# Fitting a nanobody to a bacterial (2Fe-2S)-binding protein

The target is a bacterial (2Fe-2S)-binding protein.

Target sequence: MVTTDDKRQVAVTIRHQGDERVHKLRRGLGFQALAAAAPTPIEFDCRAADCGICVIRVTEHPEHLSPPTTGERDFLTAMRAAPDERLACQCRVLGDVTVEVDDYGPG

Starting nanobody: EVQLVESGGGLVQAGESLRLSCAASGSVSDIYYMGWYRQPPGKQREGVAAIYFLGTTYYAESVKGRFAISKANAKNTVYLQMNSLRPEDTAVYYCKVKLTYRSYWGQGTQVTVSS

Predicted starting complex, target first:
């Protein structure tokens, strides 16, 4: 059970295909730490702002993520990303946040 | 809205080659990631090869040196050249592309490698 007294933990809500799942994460860790603990729909490969597979949409509390790194800003600019899109591999999670990824098609 | 069509699968003998194609159509603007995944019988889907936005490629360890990924940007098409095929390469192969946080998947094409 998540409580307001757990100052070391933050709630990461991931929306995928119309569903939501809440994950607990120690404040200051990145999204890749979630994948080590439980399956998530957020994928990682390069982890260096170089591939884009980890791109997410931040739907609630984007201010709770660390500022974009230089590499992240450069990549997102080159891809003409929307203002609410981030590279998950470049983020530290500093407070509760809600993010979205989606998969489409028959496969 | 984006549609992906894989082609080029089939039945081959060990040691032979196949070339898979994946053509993206629809409201395609900037594809910054194109890749191939496969699902062997009774197993989870796994990554095989990808081309990143900047042109860097990735290969799963089990296919390095045997498979080669390439793309034709003018056609929004990615290819997977599969050489020296082994029975363990038998799987349904899926194409995936990313436009932002949205991934699009193809229907899959069966590759069967008999010994």
């Amino acid at each position: 059970m998540v409580t307001t007294d757990d100052k070391r933990q933050v709630a990461v809500t991931i929306r995928h295909q119309g569903d939501e799942r809440v994950h607990k994460l120690r404040r200051g860790l990145g999204f890749q730490a979630l994948a080590a603990a439980a399956p998530t729909p957020i994928e990682f490969d390069c982890r260096a702002a170089d591939c884009g597979i980890c791109v997410i949409r931040v739907t609630e509390h984007p201010e709770h993520l660390s500022p974009p790194t230089t590499g992240e800003r450069d990549f997102l600019t080159a891809m003409r990303a929307a203002p609410d899109e981030r590279l998950a591999c470049q983020c530290r999670v500093l407070g509760d946040v809600t993010v979205e990824v989606d998969d489409y098609g028959p496969g | 809205e984006v549609q992906l069509v894989e082609s080029g699968g089939g039945l081959v003998q060990a040691g032979e080659s196949l070339r898979l194609s994946c053509a993206a159509s629809g409201s395609v603007s900037d594809i910054y990631y194109m890749g191939w995944y496969r699902q062997p019988p009774g197993k989870q889907r796994e990554g095989v090869a990808a081309i990143y936005f900047l042109g860097t490629t990735y290969y799963a360890e089990s296919v390095k040196g045997r498979f080669a990924i390439s793309k034709a940007n003018a056609k929004n098409t990615v290819y997977l050249q599969m050489n020296s095929l082994r029975p363990e390469d038998t799987a349904v192969y899926y194409c995936k592309v990313k436009l932002t946080y949205r991934s699009y998947w193809g229907q899959g094409t069966q590759v069967t490698v008999s010994s």

The site spans a target loop from Glu43 to Ile53, a helix bearing Phe75, Ala78 and Met79, strands around Val55 and Val101, and the C-terminal tail. Numbering runs sequentially along each chain, without an antibody scheme.

All structures and effects on binding here come from computation, not experiment. Each round mutates the nanobody and compares it with the reference, the best design so far.

## Round 1

What does F53M/Y101D, replacing aromatic residues in CDR2 and CDR3, do? It is predicted to weaken binding greatly, so the starting design remains the reference.

In that design, Phe53 rests on target Phe75 and Met79, while Tyr101 lies across target Val55, Ile56, Arg57, Glu100 and Val101. The variant has no reliable pose. Aspartate may be too short and charged to replace the tyrosine, but either mutation could be responsible.

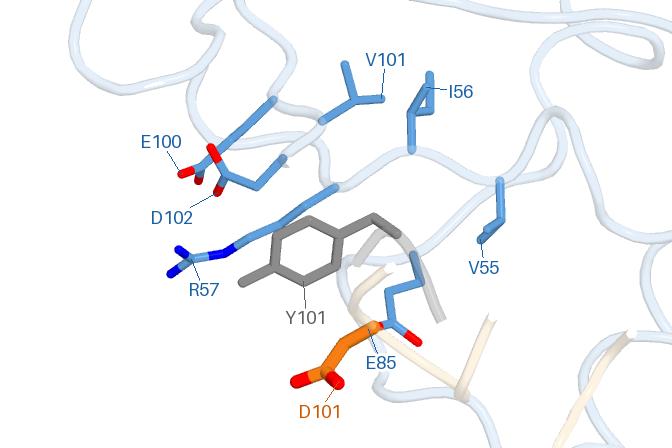
Y101D, laid onto the reference pose near target Val55, Arg57 and Glu100, with the old side chain gray, the new one orange and target residues blue. Here and below, any dashes link polar atoms that lie close in one sampled model; the text counts only contacts that most of the models share.

## Round 2

How does Y32L/R102V, in CDR1 and CDR3, fare? Predicted binding is far weaker, and both mutations are dropped.

The reference's Tyr32 touches target Gly52, Val55 and Met79, and its Arg102 leans against target Tyr104. Both replacements are smaller and nonpolar. The variant cannot be placed with confidence, so its contacts offer no explanation.

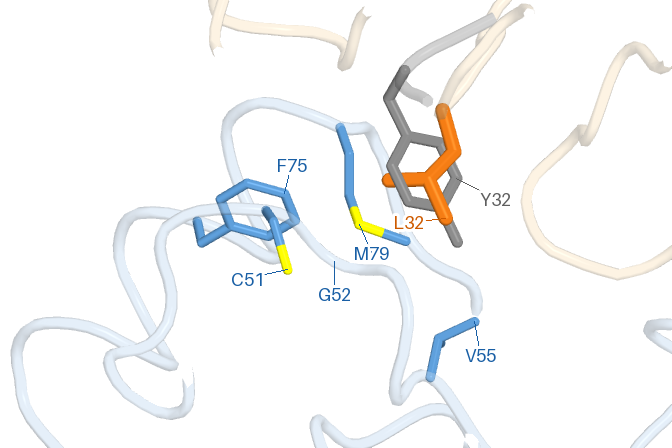
Y32L beside target Gly52, Val55 and Met79.

## Round 3

What follows from Y52N/T100S, which shrinks a residue in each of CDR2 and CDR3? Predicted binding is much stronger, and this becomes the reference.

Tyr52 lay against target Asp45 and Cys51, hydrogen-bonding to the aspartate. Asn52 keeps the Cys51 contact but bonds to the side chain and backbone of target Asp50. The binder's Tyr58 now also bonds to Asp50, and both it and Tyr33 reach Cys51. Ser100 preserves threonine's hydrogen bond to target Glu85. A compact amide plausibly lets the target loop settle closer, though neither mutation is tested alone.

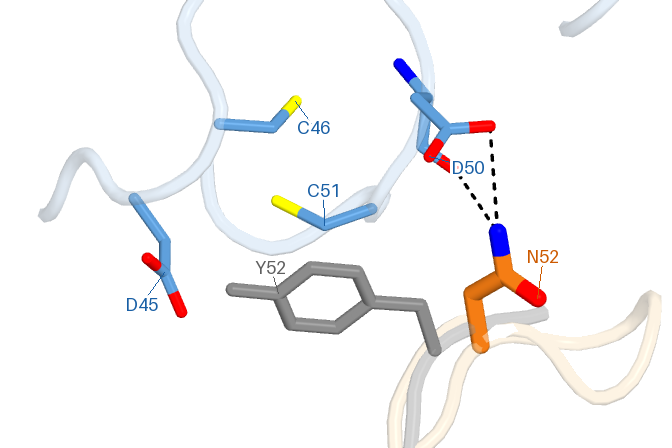
Y52N among target Asp45, Asp50 and Cys51.

## Round 4

What happens when Y101H/S103R puts histidine and arginine into CDR3? The pair is predicted to weaken binding sharply and is discarded.

His101 retains the tyrosine's neighbors and adds a backbone hydrogen bond to target Glu85. Arg103 keeps serine's backbone bonds to target Asp102 and Tyr104, and gains salt bridges to target Glu43 and Asp103. These gains do not explain the result. The smaller ring may fit less well, or confining the arginine may cost more than its new bonds repay.

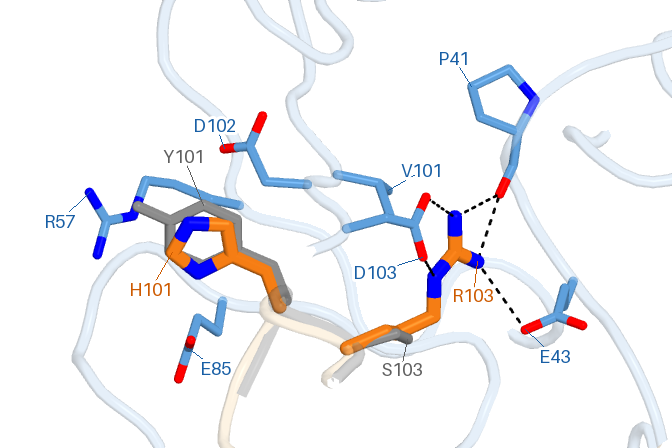
Y101H/S103R near target Glu43, Arg57, Glu85 and Asp103.

## Round 5

Consider F53V/S103Y, which removes a CDR2 ring and adds one in CDR3: how does it compare? Predicted binding is far weaker, leaving the reference unchanged.

Val53 still touches target Phe75 and Met79 but no longer reaches Ala78. Tyr103 extends among target Glu43, Ile53, Val101 and Asp103, forming new hydrogen bonds. Reduced cover of the helix could matter, as could crowding at binder position 103, where another large side chain again brings added contacts without a better outcome.

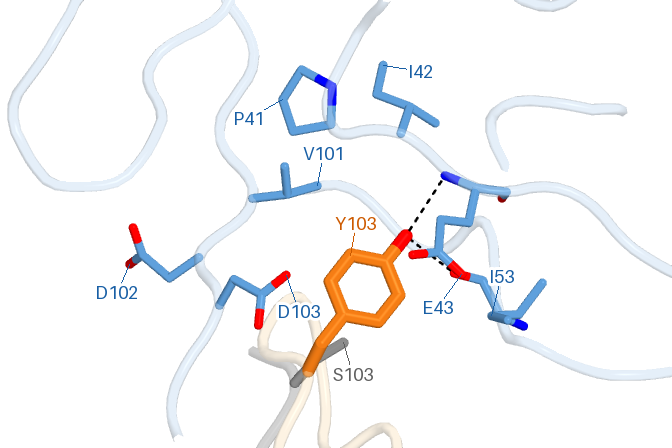
S103Y with target Glu43, Ile53, Val101 and Asp103.

## Round 6

What is the effect of D30V/Y58N, in CDR1 and CDR2? It is predicted to weaken binding and is not kept.

Asp30 formed a salt bridge with target Arg80, whereas Val30 only grazes target Met79. Asn58 bonds to target Asp45, giving up tyrosine's bond to Asp50 and its contact with Cys51. The binder's Phe53 also slips from target Ala78. Both replacements seem to surrender more than they gain.

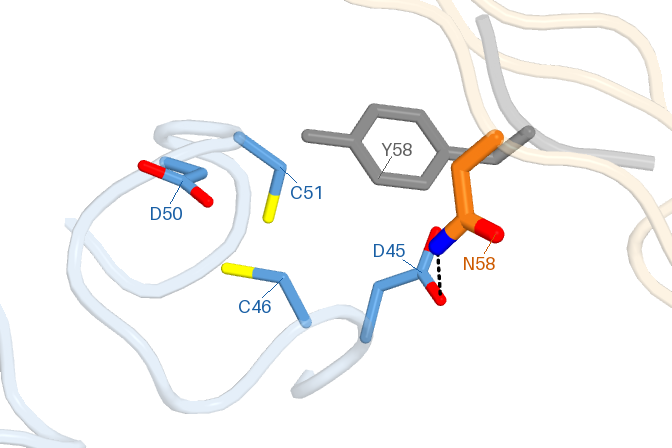
Y58N near target Asp45, Asp50 and Cys51.

## Round 7

Where does Y33E/S100F, adding charge to CDR1 and bulk to CDR3, lead? To much weaker predicted binding, so the reference stands.

No dependable pose emerges. Tyr33 covered target Cys51 and Ile53, and glutamate would bring negative charge to an already acidic loop. Phenylalanine cannot make Ser100's hydrogen bond to target Glu85 and may not fit in its place.

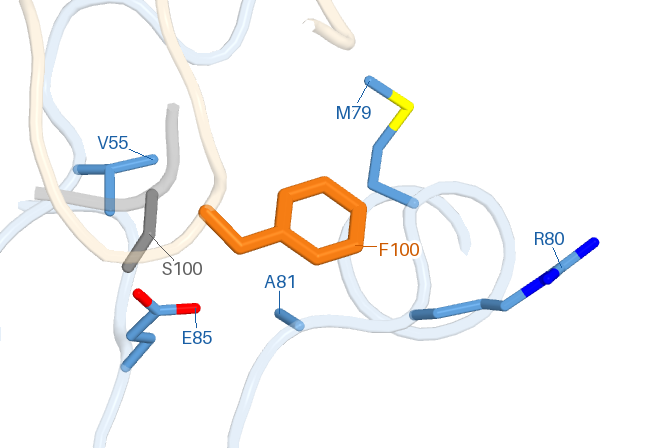
S100F near target Val55, Met79 and Glu85.

## Round 8

How do the prolines of Y32P/R102P affect CDR1 and CDR3? They are predicted to weaken binding severely and are set aside.

In the current reference, Tyr32 contacts target Val55, Phe75 and Met79 and bonds to Glu85, while Arg102 meets target Tyr104. The variant's placement is uncertain. Proline restricts the backbone, which may be especially disruptive at binder position 102, between residues that pair with the target's backbone.

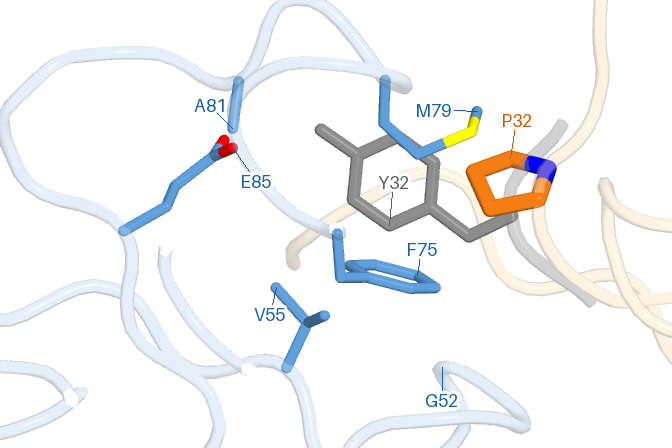
Y32P, laid onto the reference pose near target Val55, Phe75, Met79 and Glu85.

## Round 9

What comes of replacing CDR3 tyrosines with Y101S/Y104M? Predicted binding is far weaker, and neither mutation carries forward.

Ser101 keeps the backbone pairing with target Asp102 and touches Ile56 and Arg57, but falls short of target Glu100 and Val101. Met104 meets target Tyr104, as the binder's tyrosine did. Lost coverage at position 101 is a plausible cause, although methionine may also be a poorer partner for the target ring.

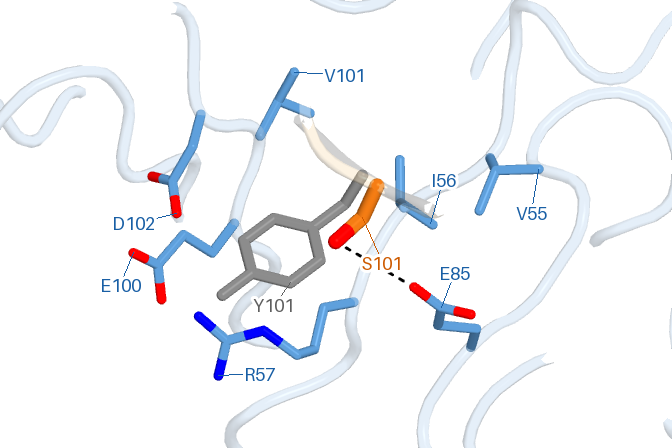
Y101S beside target Ile56, Arg57, Glu100 and Val101.

## Round 10

What does D30E/Y104P, a longer acid in CDR1 and a proline in CDR3, produce? Much weaker predicted binding, so the reference holds.

Glu30 maintains the salt bridge to target Arg80, and Pro104 still touches target Tyr104. Elsewhere, the binder's Tyr58 and Ser100 lose their bonds to target Asp50 and Glu85, while Tyr33 and Lys96 gain interactions with target Asp45 and Asp103. This rearrangement suggests a shifted fit, perhaps because proline distorts CDR3.

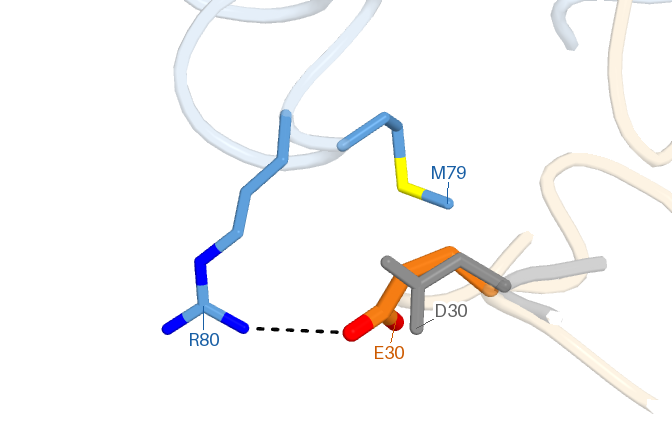
D30E next to target Met79 and Arg80.

## Round 11

How does the binder respond to D30P/Y101R, in CDR1 and CDR3? The pair is predicted to weaken binding greatly and is dropped.

There is no trustworthy pose to inspect. Proline cannot form Asp30's salt bridge with target Arg80. Arginine would exchange Tyr101's flat ring for a flexible, positive chain beside target Arg57, which may repel it.

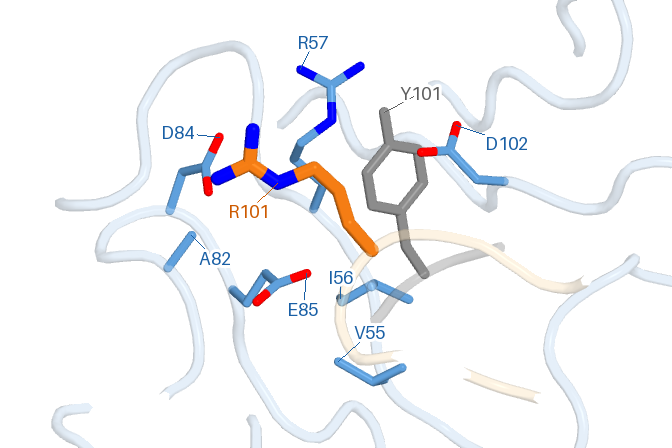
Y101R near target Val55, Arg57 and Glu85.

## Round 12

What if D30F/Y32V adds a ring at one CDR1 position and removes one from another? Predicted binding is stronger, making this the new reference.

Phe30 trades the salt bridge to target Arg80 for contact with Met79. Val32 gives up tyrosine's contacts with target Val55 and Glu85, keeps Phe75 and Met79, and touches Gly52, as the binder's Tyr33 now does too. Phenylalanine reaches the methionine that Val30 only grazed, so nonpolar cover of the helix may explain the pair's gain.

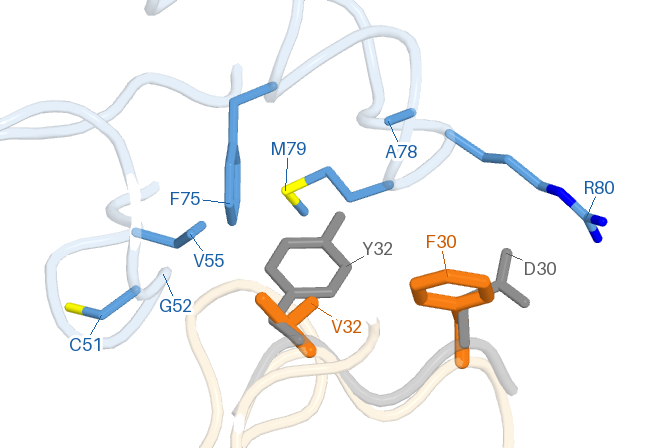
D30F/Y32V near target Gly52, Phe75, Met79 and Arg80.

## Round 13

What changes with F53Y/Y101Q, which adds a hydroxyl in CDR2 and an amide in CDR3? Predicted binding is weaker, and the reference is retained.

Tyr53 touches target Phe75 and Ala78 but loses Met79, possibly because a hydroxyl suits this nonpolar patch poorly. Gln101 reaches the same target residues as tyrosine, though perhaps less snugly than a ring. The binder's Tyr58 also loses its bond to the backbone of target Asp50.

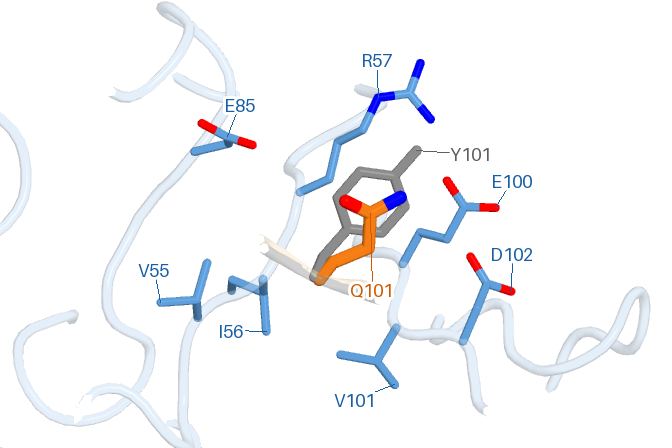
Y101Q with target Ile56, Arg57, Glu100 and Val101.

## Round 14

How does Y58F/L99M, removing a CDR2 hydroxyl and changing a nonpolar CDR3 residue, compare? It is predicted to strengthen binding and takes over as the reference.

Phe58 forgoes tyrosine's hydrogen bonds to target Asp50 but stays against Asp50 and Cys51 and adds Cys46. The ring therefore seems more useful than the hydroxyl. Framework Arg45 gains a bond to the backbone of target Gly107. Neither Leu99 nor Met99 makes steady target contact, although an indirect contribution remains possible.

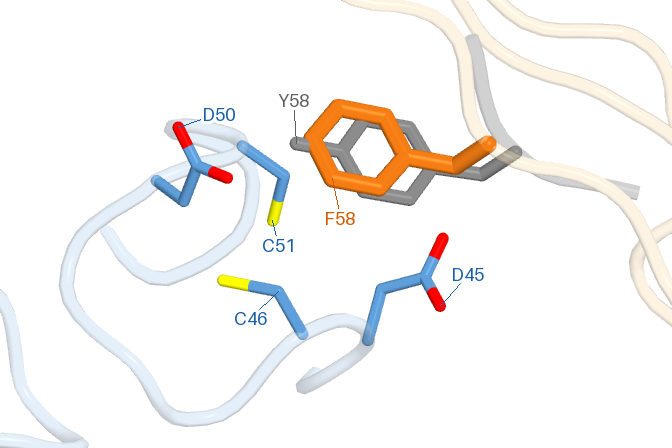
Y58F beside target Cys46, Asp50 and Cys51.

## Round 15

What results from the branched side chains of F53V/S100L, in CDR2 and CDR3? Predicted binding is far weaker, so both are discarded.

Phe53's ring on the target helix and Ser100's bond to target Glu85 are removed together, and no convincing pose remains. Val53 still allowed a pose in round 5, albeit in another background. That casts suspicion on Leu100, which, like Phe100, is bulky and lacks a hydroxyl.

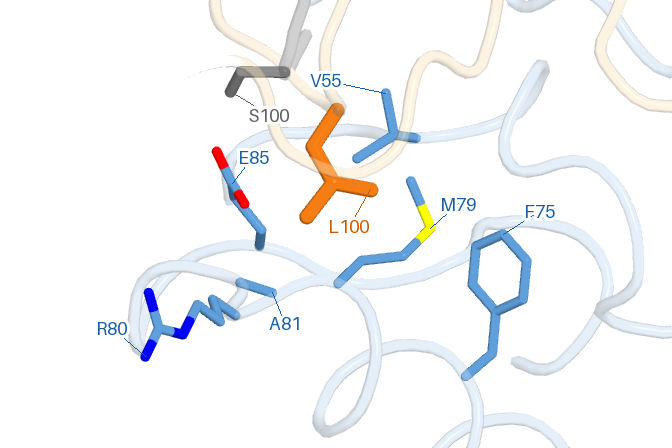
S100L near target Val55, Met79 and Glu85.

## Round 16

What does Y33M/R102V, in CDR1 and CDR3, do to the design? Predicted binding is essentially unchanged, and the reference stays.

Met33 keeps target Ile53 but loses Cys51 and Gly52, and the binder's Lys98 loses a bond to the Ile53 backbone. Val102 holds on to target Tyr104 and adds Asp102. Both mutations may be tolerated, or their effects may cancel. R102V alone thus seems an unlikely explanation for round 2, though the background differs.

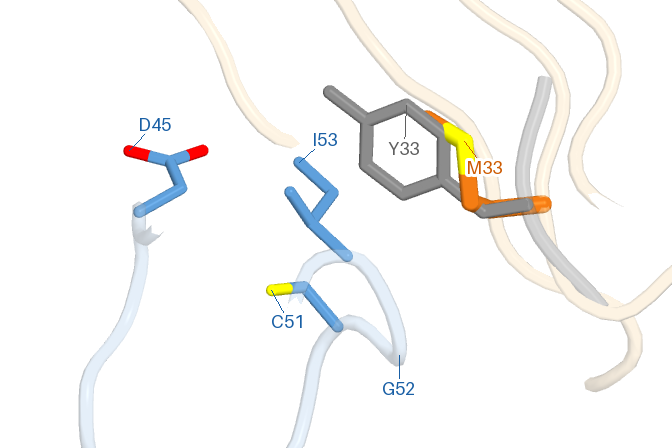
Y33M near target Cys51, Gly52 and Ile53.

## Round 17

How do the leucines of V32L/F58L fare in CDR1 and CDR2? They are predicted to weaken binding and are not carried forward.

Leu32 adds target Gly52 and Val55 to valine's contacts, but the binder's Tyr33 loses target Cys51 and Gly52, and Lys98 loses its bond to the Ile53 backbone. Leu58 touches target Asp45 and Cys51, leaving Cys46 and Asp50. Extra bulk at position 32 may displace neighbors, while leucine at 58 may cover the loop less well than a ring.

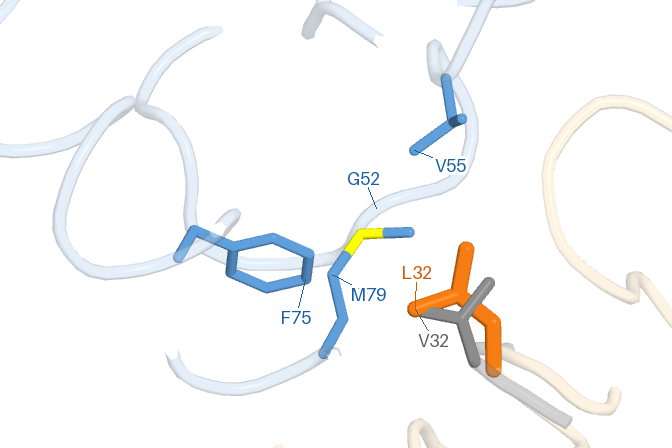
V32L among target Gly52, Val55, Phe75 and Met79.

## Round 18

What happens with phenylalanines in CDR1 and CDR3, through V32F/Y104F? Predicted binding is weaker, and the reference is unchanged.

Phe32 gains target Gly52 and Val55 but loses Phe75, while Phe104 preserves the contact with target Tyr104. The binder's Tyr33 leaves target Gly52, and Lys98 loses its bonds to the backbone of target Ile53 and Val55. The echo of round 17 suggests crowding at position 32, though the missing hydroxyl at 104 could contribute.

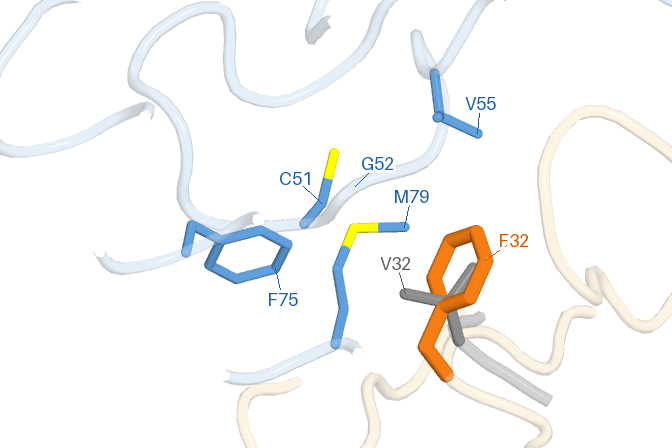
V32F among target Gly52, Val55, Phe75 and Met79.

## What the target asks of a binder

The best design is that of round 14, D30F/Y32V/Y52N/Y58F/L99M/T100S. It has a confidently modelled interface and far stronger predicted binding than the start.

Final nanobody: EVQLVESGGGLVQAGESLRLSCAASGSVSFIVYMGWYRQPPGKQREGVAAINFLGTTFYAESVKGRFAISKANAKNTVYLQMNSLRPEDTAVYYCKVKMSYRSYWGQGTQVTVSS

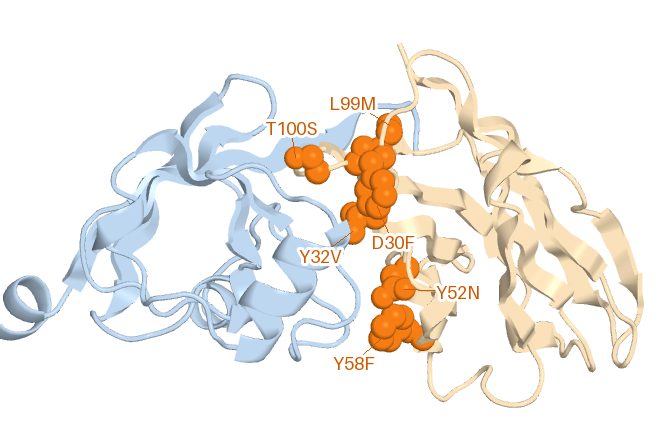
The final complex, with the target pale blue, the binder pale orange and side chains that differ from the start as orange spheres.

Because mutations come in pairs, preferences at single positions are inferences. Against the target's Phe75–Met79 helix, the predictions favor nonpolar residues: Phe30, a compact Val32 and Phe53. At the target's Cys46–Ile53 loop, they favor the small amide of Asn52 and the ring of Phe58, with Tyr33 alongside, where methionine seems tolerable.

In CDR3, they favor a small hydroxyl at position 100 for target Glu85, and tyrosine at 101, where every replacement tried belongs to a variant with weaker predicted binding. The binder's Tyr101, Ser103 and Trp105 pair with the backbone of target Asp102 and Tyr104. Its Tyr37 and Lys96 engage target Glu43, and Lys98 bonds to the backbone of target Ile53 and Val55, although these supporting residues are never varied.

The predictions argue against bulk at binder positions 100 and 103, enlarging Val32, an acid at 33, and prolines in the contacting loops. Overall, they favor a close fit that preserves neighboring interactions over simply adding hydrogen bonds or salt bridges.